The target is a DinB family protein from Actinomycetota.

Target sequence: MTTSPSRAEPPQIAGEKTSLSGYLDFHRTTLELKCAGLTADQLRDRCVPPSRLSLLGIMRHLADTERLWVANRYAAMDLPPLFFSADNPDGDFEDLQTHDPSAVLTTWRETCELSRDIVSAAALDDLGARADGTSVTLRWILLRVLEEYARHNGHADLLRERLDGSTGV

Starting binder sequence: GDDDDEANDRRMARLRQLYDRAYRGNDDEKVDAFERLIRRLIPMMPNPERAREAFARFRRARRGSPENVERFEELLRVMFRPR

Structure prediction before any mutation:
């Protein structure tokens, strides 16, 4: 993995979209920090059995979460999943040997940038579509993605501590 | 097929909405984001080189002009509806 990124605090006084984007970026950087400085074997390690979670799996899962919610459900791009499929619905967490961690990091970063560019051009009251065709706001979508990041960064905290003793949020 | 056409219609509709907000609103930051978005989509298109050329023509057209709208619609056709 590359050197650790600098993690900016979310803005405390900003419009709603800037605030949500700031919190998403805070959590994106948090994930990158939790993965920084580890070997490929450590990133793949399911070090809290019986859980199948790994840091690499979390990064792959969150890349697909962003693609599903922002690129597809909001922006209607209908892009194929990155790390899972209909035939392998848990592929993001299970097929850890199929991708080099450096390539996963690059793909995750690119996915985050696509999300940023979509959101920057959008308005929070814009409507996206769920799989069943019902509507949700972009505001709701961003909160949903933020929830995913917050939950999985909590998992990442424990995985990282197990791997090398590092603590902190 | 008809399902692909409907998906492309949805993609084009969203891109038109984002275009209108950025370009009709003359919002420099949204314009920059929109151009980055198109640039990221181009490699995913069936014919990336034609999409790249259409994007270049779109970028040369003056913001707010009828030509800019025309070049944007041409870009959408190249990306999602060849011909």
């Amino acid at each position: 993995m590359t050197t650790s990124p600098s993690r900016a605090e979310p803005p405390q006084i900003a419009g709603e979209k800037t605030s949500l984007s700031g919190y998403l970026d805070f959590h994106r950087t948090t994930l990158e920090l939790k993965c920084a400085g580890l070997t490929a074997d450590q990133l793949r390690d399911r070090c809290v059995p019986p859980s199948r979670l790994s840091l690499l799996g979390i990064m792959r899962h969150l890349a697909d979460t962003e693609r599903l919610w922002v690129a597809n459900r909001y922006a209607a791009m209908d892009l194929p999943p990155l790390f899972f499929s209909a035939d392998n619905p848990d592929g993001d967490f299970e097929d850890l040997q199929t991708h080099d961690p450096s390539a996963v990091l690059t793909t995750w970063r690119e996915t985050c940038e696509l999300s940023r560019d979509i959101v920057s051009a959008a308005a929070l009251d814009d409507l996206g579509a769920r799989a069943d065709g019902t509507s949700v706001t972009l505001r709701w979508i961003l909160l949903r993605v933020l929830e995913e990041y917050a939950r999985h960064n909590g998992h990442a905290d424990l995985l990282r501590e197990r791997l090398d003793g590092s603590t902190g949020v | 097929g008809d399902d692909d056409d409907e998906a492309n219609d949805r993609r084009m509709a969203r891109l038109r909405q984002l275009y209108d907000r950025a370009y009709r609103g003359n919002d420099d930051e949204k314009v920059d984001a929109f151009e980055r978005l198109i640039r990221r989509l181009i490699p995913m298109m069936p014919n990336p080189e034609r999409a790249r050329e259409a994007f270049a023509r779109f970028r040369r057209a003056r913001r707010g002009s009828p030509e800019n709208v025309e070049r944007f619609e041409e870009l959408l056709r190249v990306m999602f509806r060849p011909r």

All structures here, and all gains, losses or ties in binding, are computed rather than measured.

## Arg14→Tyr and Arg40→Pro

Binder Arg14 hydrogen-bonds to the backbone of target Tyr74 and Leu127, while binder Arg40 forms salt bridges with target Glu113 and Asp117. Would you say that Arg14→Tyr with Arg40→Pro raises binding?

It doesn't; predicted binding falls sharply, and the parent sequence is kept. The variant cannot be placed reliably on the target. Both charges are gone and proline probably distorts the binder's second helix, but neither substitution can be blamed alone.

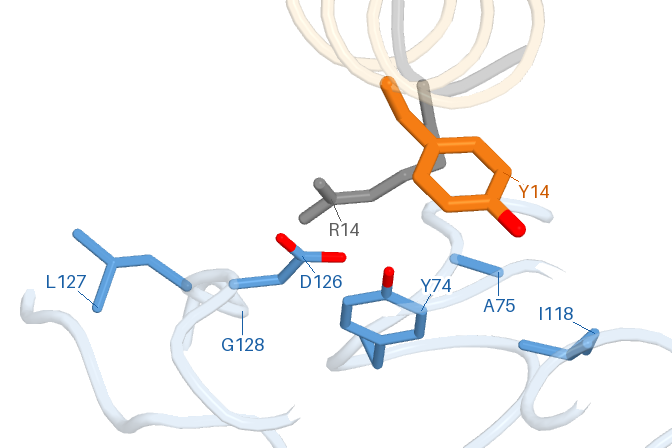
Arg14→Tyr, with the old side chain in gray, the new one in orange, and target residues including Tyr74 and Leu127 in blue. Throughout, dashed lines are the polar contacts of just the one model drawn; the text follows the consensus of the predictions, so the two can differ.

## Arg14→Met and Arg21→Val

Besides its hydrogen bonds, binder Arg14 rests against target Tyr74 and Ala75. Binder Arg21 touches target Ala123 and pairs with Asp126. In which direction do Arg14→Met and Arg21→Val push binding?

Steeply downward, by prediction, so neither is retained. Met14 touches only target Ala75, and Val21 meets Ala122. Greasy side chains apparently cannot make up for the lost polar bonds.

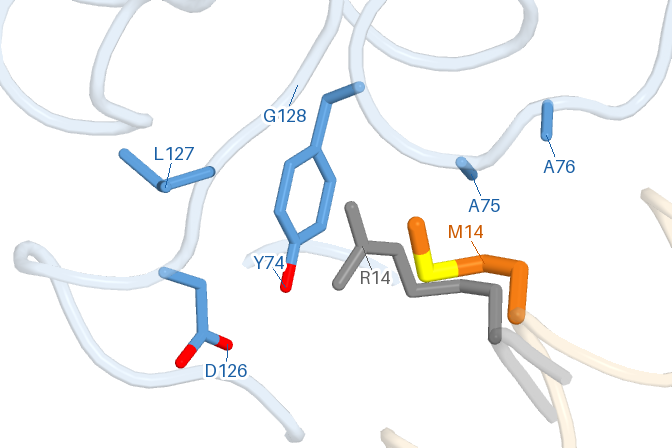
Arg14→Met beside target Tyr74, Ala75 and Leu127.

## Lys30→Met and Ala33→Gly

On the binder's second helix, Lys30 sits near the like charge of target Lys17, and Ala33 lies against target Ser120 and Ala121. Can you tell whether Lys30→Met with Ala33→Gly improves or worsens binding?

It improves predicted binding, and this variant becomes the parent sequence. Both new residues only graze the target, but binder Arg36 gains a hydrogen bond to target Ser120. Relief of charge repulsion may help, as may the room left by glycine.

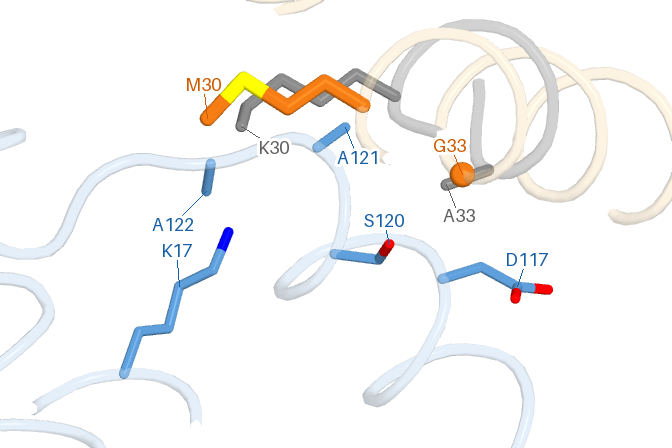
Lys30→Met and Ala33→Gly with target Lys17, Ser120 and Ala121.

## Arg14→Pro and Arg21→His

Binder Arg14 holds the target backbone at Tyr74 and Leu127, and binder Arg21 pairs with target Asp126. Do Arg14→Pro and Arg21→His raise binding?

They don't; they lower it in the prediction and are dropped. Pro14 touches target Ala75 and Ala76 without the backbone bonds, while His21 hydrogen-bonds to target Asp126. New contacts, including a salt bridge from binder Arg10 to target Asp78, may cushion the loss.

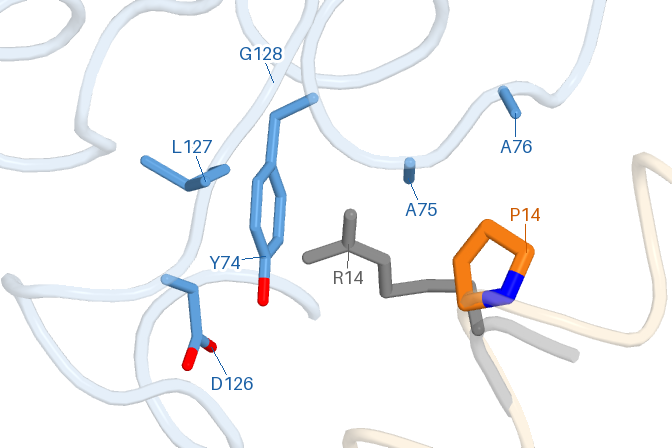
Arg14→Pro near target Tyr74, Ala75 and Ala76.

## Arg10→Ile and Leu41→Phe

Binder Arg10 just brushes target Ala76, and binder Leu41 leans on target Met77. Which way do Arg10→Ile and Leu41→Phe move binding?

Downward, as modelled, so the parent sequence stands. Ile10 settles against target Ala76 and Phe41 still meets Met77. Binder Arg11 gains a bond to the Ala76 backbone but stops packing against Met77, so the larger ring may be disturbing the fit around that methionine.

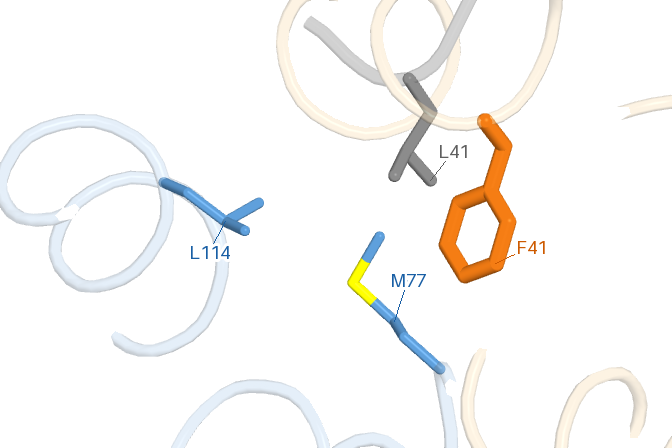
Leu41→Phe with target Met77 and Leu114.

## Glu29→Asn and Met30→Gln

Binder Glu29 skims target Ser120, while binder Met30 lightly touches target Lys17 and Ser120 through Ala122. Do Glu29→Asn and Met30→Gln improve or worsen binding?

They worsen computed binding and are set aside. Both new residues remain at the fringe of the interface, and the contacts do not explain the decline.

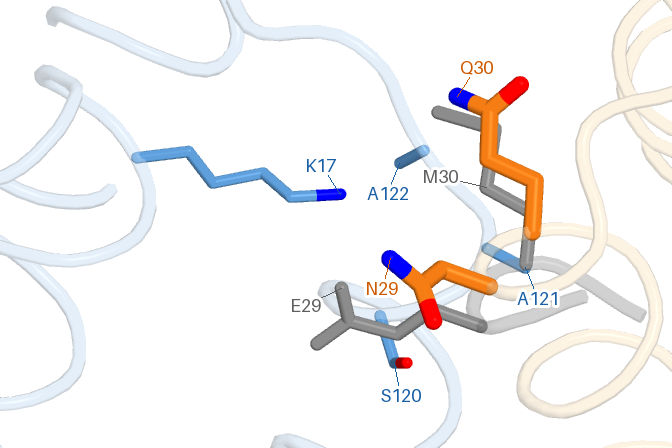
Met30→Gln and Glu29→Asn near target Lys17, Ser120 and Ala122.

## Phe34→Met and Arg40→Thr

Binder Phe34 scarcely reaches target Ala121. Binder Arg40 lies along target Glu113 and Leu114 and pairs with Asp117. Would you say that Phe34→Met with Arg40→Thr raises binding?

No, predicted binding drops, and the parent sequence is unchanged. Met34 has no lasting target contact, Thr40 keeps only Leu114, and binder Arg36 loses its bond to target Ser120. A short, neutral threonine seems poorly suited to this acidic stretch of helix.

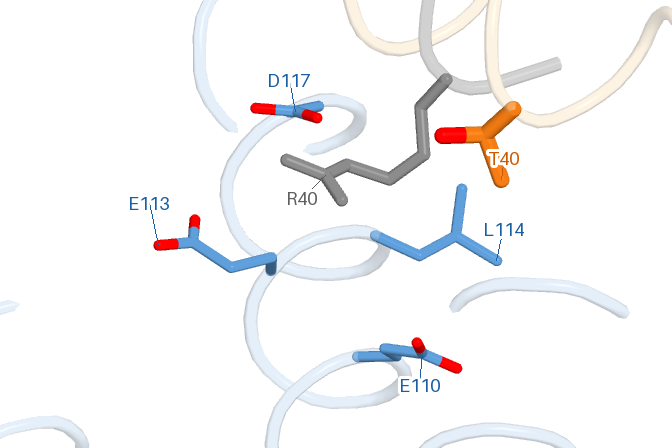
Arg40→Thr facing target Glu113, Leu114 and Asp117.

## Asn47→Asp and Arg81→Phe

Asn47 and Arg81 lie in binder loops and make no consistent contact with the target. In which direction do Asn47→Asp and Arg81→Phe push binding?

Nowhere; predicted binding stays about level, and neither is adopted. The new side chains do not engage the target either, which probably explains the indifference.

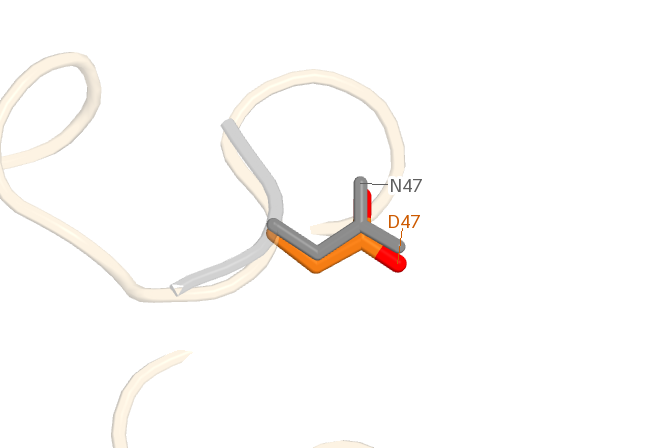
Asn47→Asp, with no target residue close enough to draw.

## Ala7→Val and Arg21→Lys

On the binder's first helix, Ala7 grazes target Ala76 and Asp78, while Arg21 touches target Ala123 and pairs with Asp126. Can you tell whether Ala7→Val with Arg21→Lys helps or hurts binding?

It helps, by prediction, and both substitutions join the parent sequence. Val7 rests against target Asp78, Lys21 preserves the salt bridge, and binder Met30 now nestles against target Ala122. The extra packing, gained with no change in charge, is a plausible reason, though each substitution's share is unknown.

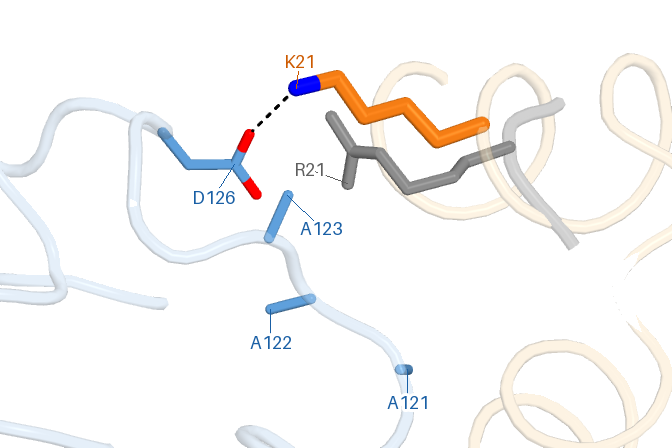
Arg21→Lys with target Ala122, Ala123 and Asp126.

## Glu29→Ala and Arg36→Lys

Binder Glu29 only brushes target Ser120, whereas binder Arg36 hydrogen-bonds to it and forms a salt bridge with target Asp117. Do Glu29→Ala and Arg36→Lys raise binding?

They don't; modelled binding is far weaker, and the variant is discarded. Ala29 loses touch with the target, and Lys36 hardly reaches Asp117. Charge alone seems insufficient here, perhaps because arginine's longer reach and forked tip let it serve both target residues at once.

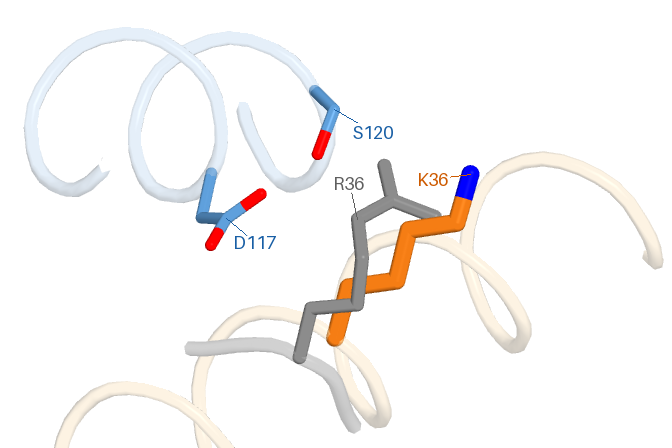
Arg36→Lys beside target Asp117 and Ser120.

## Arg11→Met and Arg40→Val

Binder Arg11 hydrogen-bonds to the backbone of target Met77 and Asp78, and binder Arg40 pairs with target Asp117. Which way do Arg11→Met and Arg40→Val push binding?

Far downward in the prediction, so both arginines stay. No dependable bound arrangement emerges. Neither new side chain can supply those polar bonds, which probably leaves each helix short of an anchor.

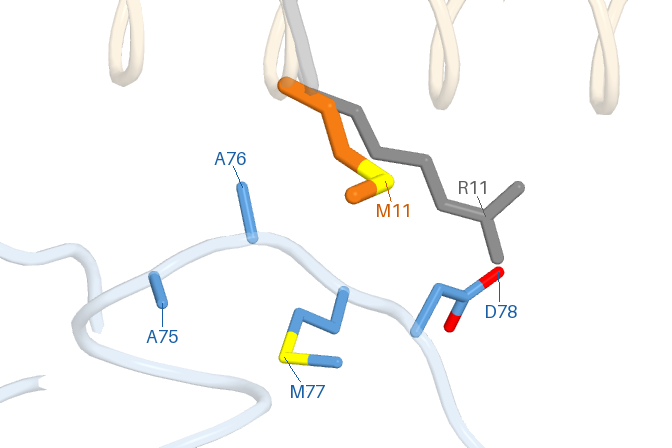
Arg11→Met near target Ala76, Met77 and Asp78.

## Asp20→Asn and Gly25→Glu

Asp20 and Gly25 belong to the binder's first helix but have no persistent target contacts. Do Asp20→Asn and Gly25→Glu improve or worsen binding?

Neither; the prediction looks neutral, and the parent sequence remains. The new residues also stay off the target. Binder Lys21 loses its salt bridge to target Asp126, suggesting that this bridge is not essential.

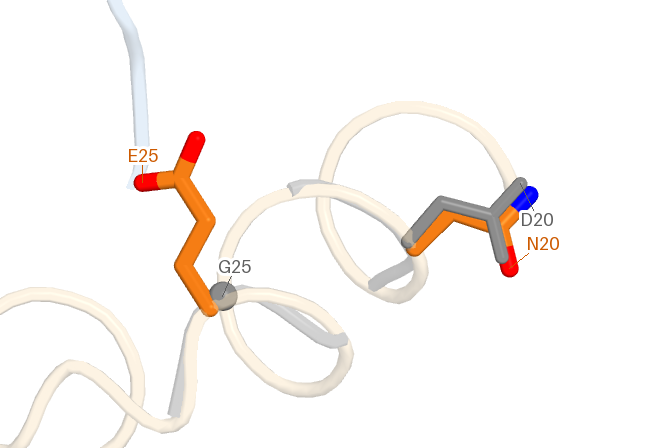
Asp20→Asn and Gly25→Glu, with no target residue near enough to show.

## Arg11→Lys and Lys21→Ile

Binder Arg11 bonds to the target backbone at Met77 and Asp78, and binder Lys21 pairs with target Asp126. Would you say that Arg11→Lys with Lys21→Ile raises binding?

It doesn't; computed binding plunges, and neither is kept. Lys11 holds target Met77 but not Asp78, Ile21 trades the salt bridge for contact with target Ala122 and Ala123, and binder Met44 leaves target Leu79. Lysine may be unable to reproduce arginine's spread of hydrogen bonds, though isoleucine could share the blame.

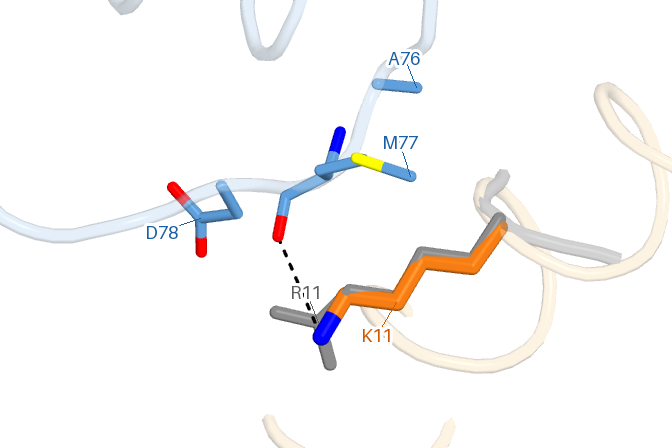
Arg11→Lys with target Ala76, Met77 and Asp78.

## Val7→Tyr and Gln17→Tyr

Binder Val7 sits against target Asp78, and binder Gln17 hydrogen-bonds to target Asp126. In which direction do Val7→Tyr and Gln17→Tyr move binding?

Downward, as predicted binding goes, so the parent sequence is retained. The tyrosines preserve both contacts, and binder Arg10 even gains a salt bridge to target Asp78. These contacts leave the loss unexplained.

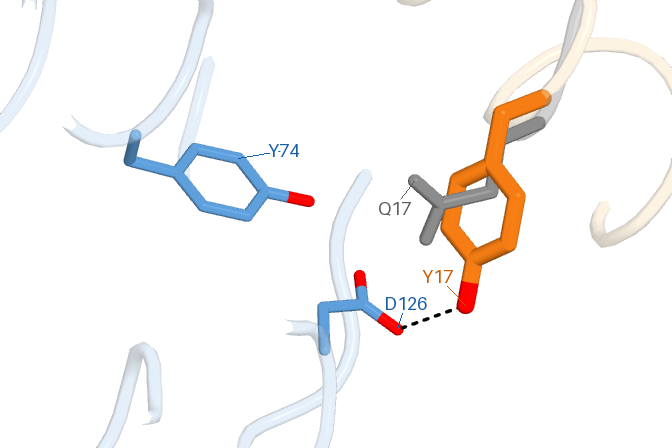
Gln17→Tyr beside target Tyr74 and Asp126.

## Gln17→His and Arg40→Tyr

Binder Gln17 bonds to target Asp126, while binder Arg40 spans target Glu113, Leu114 and Asp117. Can you tell whether Gln17→His with Arg40→Tyr improves or worsens binding?

It greatly worsens modelled binding, and the pair is dropped. His17 maintains the hydrogen bond, but Tyr40 touches only target Leu114, and binder Leu37 parts from target Asp117. Removing a positive charge from this acidic patch is the likelier cause.

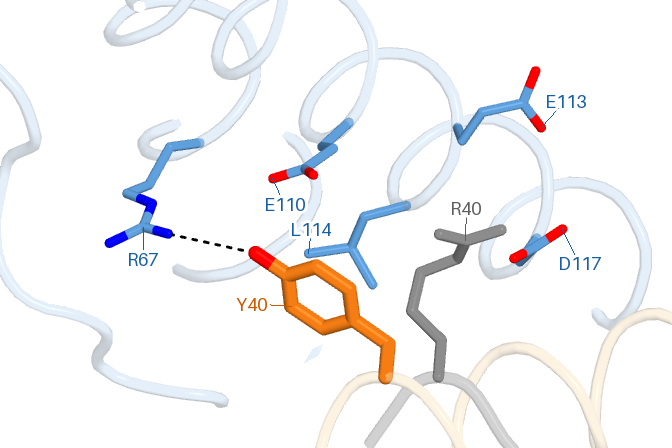
Arg40→Tyr among target Glu113, Leu114 and Asp117.

## Leu18→Gln and Phe34→Val

Binder Leu18 covers target Ala121 and Ala122, and binder Phe34 skims Ala121. Do Leu18→Gln and Phe34→Val raise binding?

No, they are predicted to lower it and are not carried forward. Gln18 gains a hydrogen bond to the backbone of target Ala121 but gives up Ala122, while Val34 stays marginal. The alanines may prefer a nonpolar partner, or the smaller valine may loosen the binder's own packing.

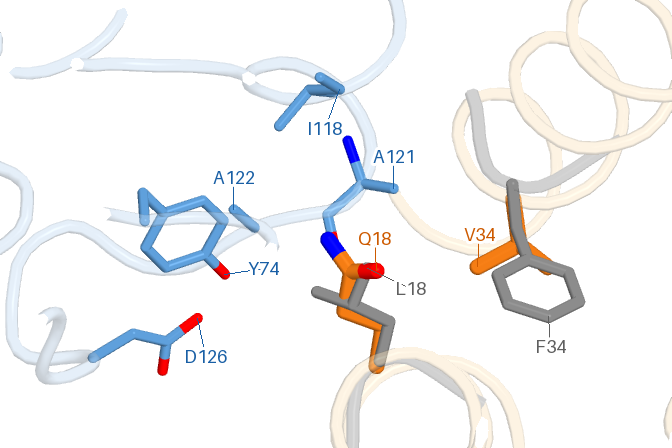
Leu18→Gln and Phe34→Val with target Ile118, Ala121 and Ala122.

## Arg14→Val and Gln17→Ile

Binder Arg14 bonds to the backbone of target Tyr74 and Leu127, and binder Gln17 to neighboring Asp126. Which way do Arg14→Val and Gln17→Ile push binding?

Sharply downward in the computation, leaving the parent sequence in place. The variant finds no convincing position on the target. Both new side chains lack hydrogen-bonding groups and branch close to the backbone, so they may weaken the helix as well as its grip.

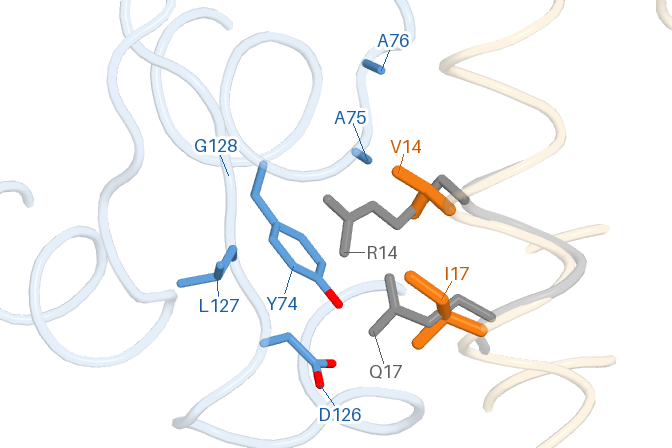
Arg14→Val and Gln17→Ile near target Tyr74, Asp126 and Leu127.

## Met30→Phe and Arg40→Leu

Binder Met30 rests on target Ala122, and binder Arg40 lies across target Glu113 and Leu114 while pairing with Asp117. Do Met30→Phe and Arg40→Leu improve or worsen binding?

They worsen predicted binding severely and are rejected. The complex is too uncertain for contacts to be read. Leucine cannot form the salt bridge, and a rigid phenylalanine may fit less easily than flexible methionine.

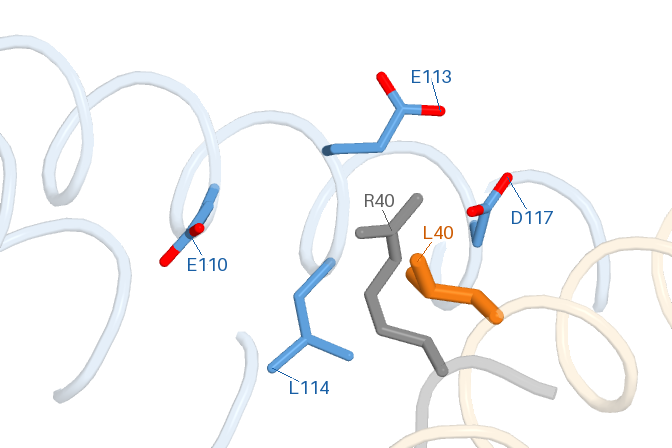
Arg40→Leu facing target Glu113, Leu114 and Asp117.

## What the target wants from a binder

The best design carries Ala7→Val, Arg21→Lys, Lys30→Met and Ala33→Gly. Its interface is confidently modelled, and it is predicted to bind far better than the starting binder.

Final sequence: GDDDDEVNDRRMARLRQLYDKAYRGNDDEMVDGFERLIRRLIPMMPNPERAREAFARFRRARRGSPENVERFEELLRVMFRPR

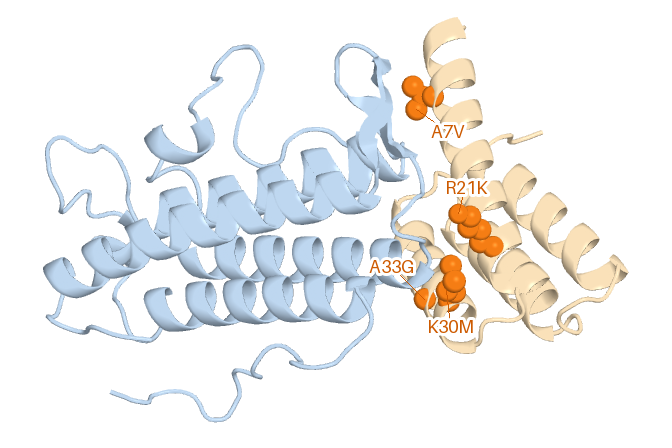
The whole final complex, with the target in pale blue, the binder in pale orange, and side chains that differ from the start as orange spheres.

The predictions favor arginines on both contacting helices. On the first, binder Arg11 bonds to the target backbone at Met77 and Asp78, and Arg14 does so at Tyr74 and Leu127. On the second, binder Arg36 and Arg40 converge on target Asp117. Every variant that replaces one of these fares worse, although each also carries a second substitution.

Around them, the favored design lays nonpolar side chains on nonpolar target surface: Leu18 on Ala121 and Ala122, Leu37 on Ile118, Leu41 on Met77, and Met44 on Leu79. Binder Gln17 and Lys21 offer polar partners to target Asp126. At the edges, the predictions favor a modest valine at binder position 7 and, together with Gly33, an uncharged methionine at position 30 near target Lys17.

They argue against swapping the anchoring arginines for proline, threonine, aromatic or greasy residues, and against assuming that lysine can stand in at binder position 11 or 36. Variants with new rings at binder positions 7, 30 or 41, or with glutamine at 18, also lose predicted binding, while the substitutions tried away from the interface make little difference.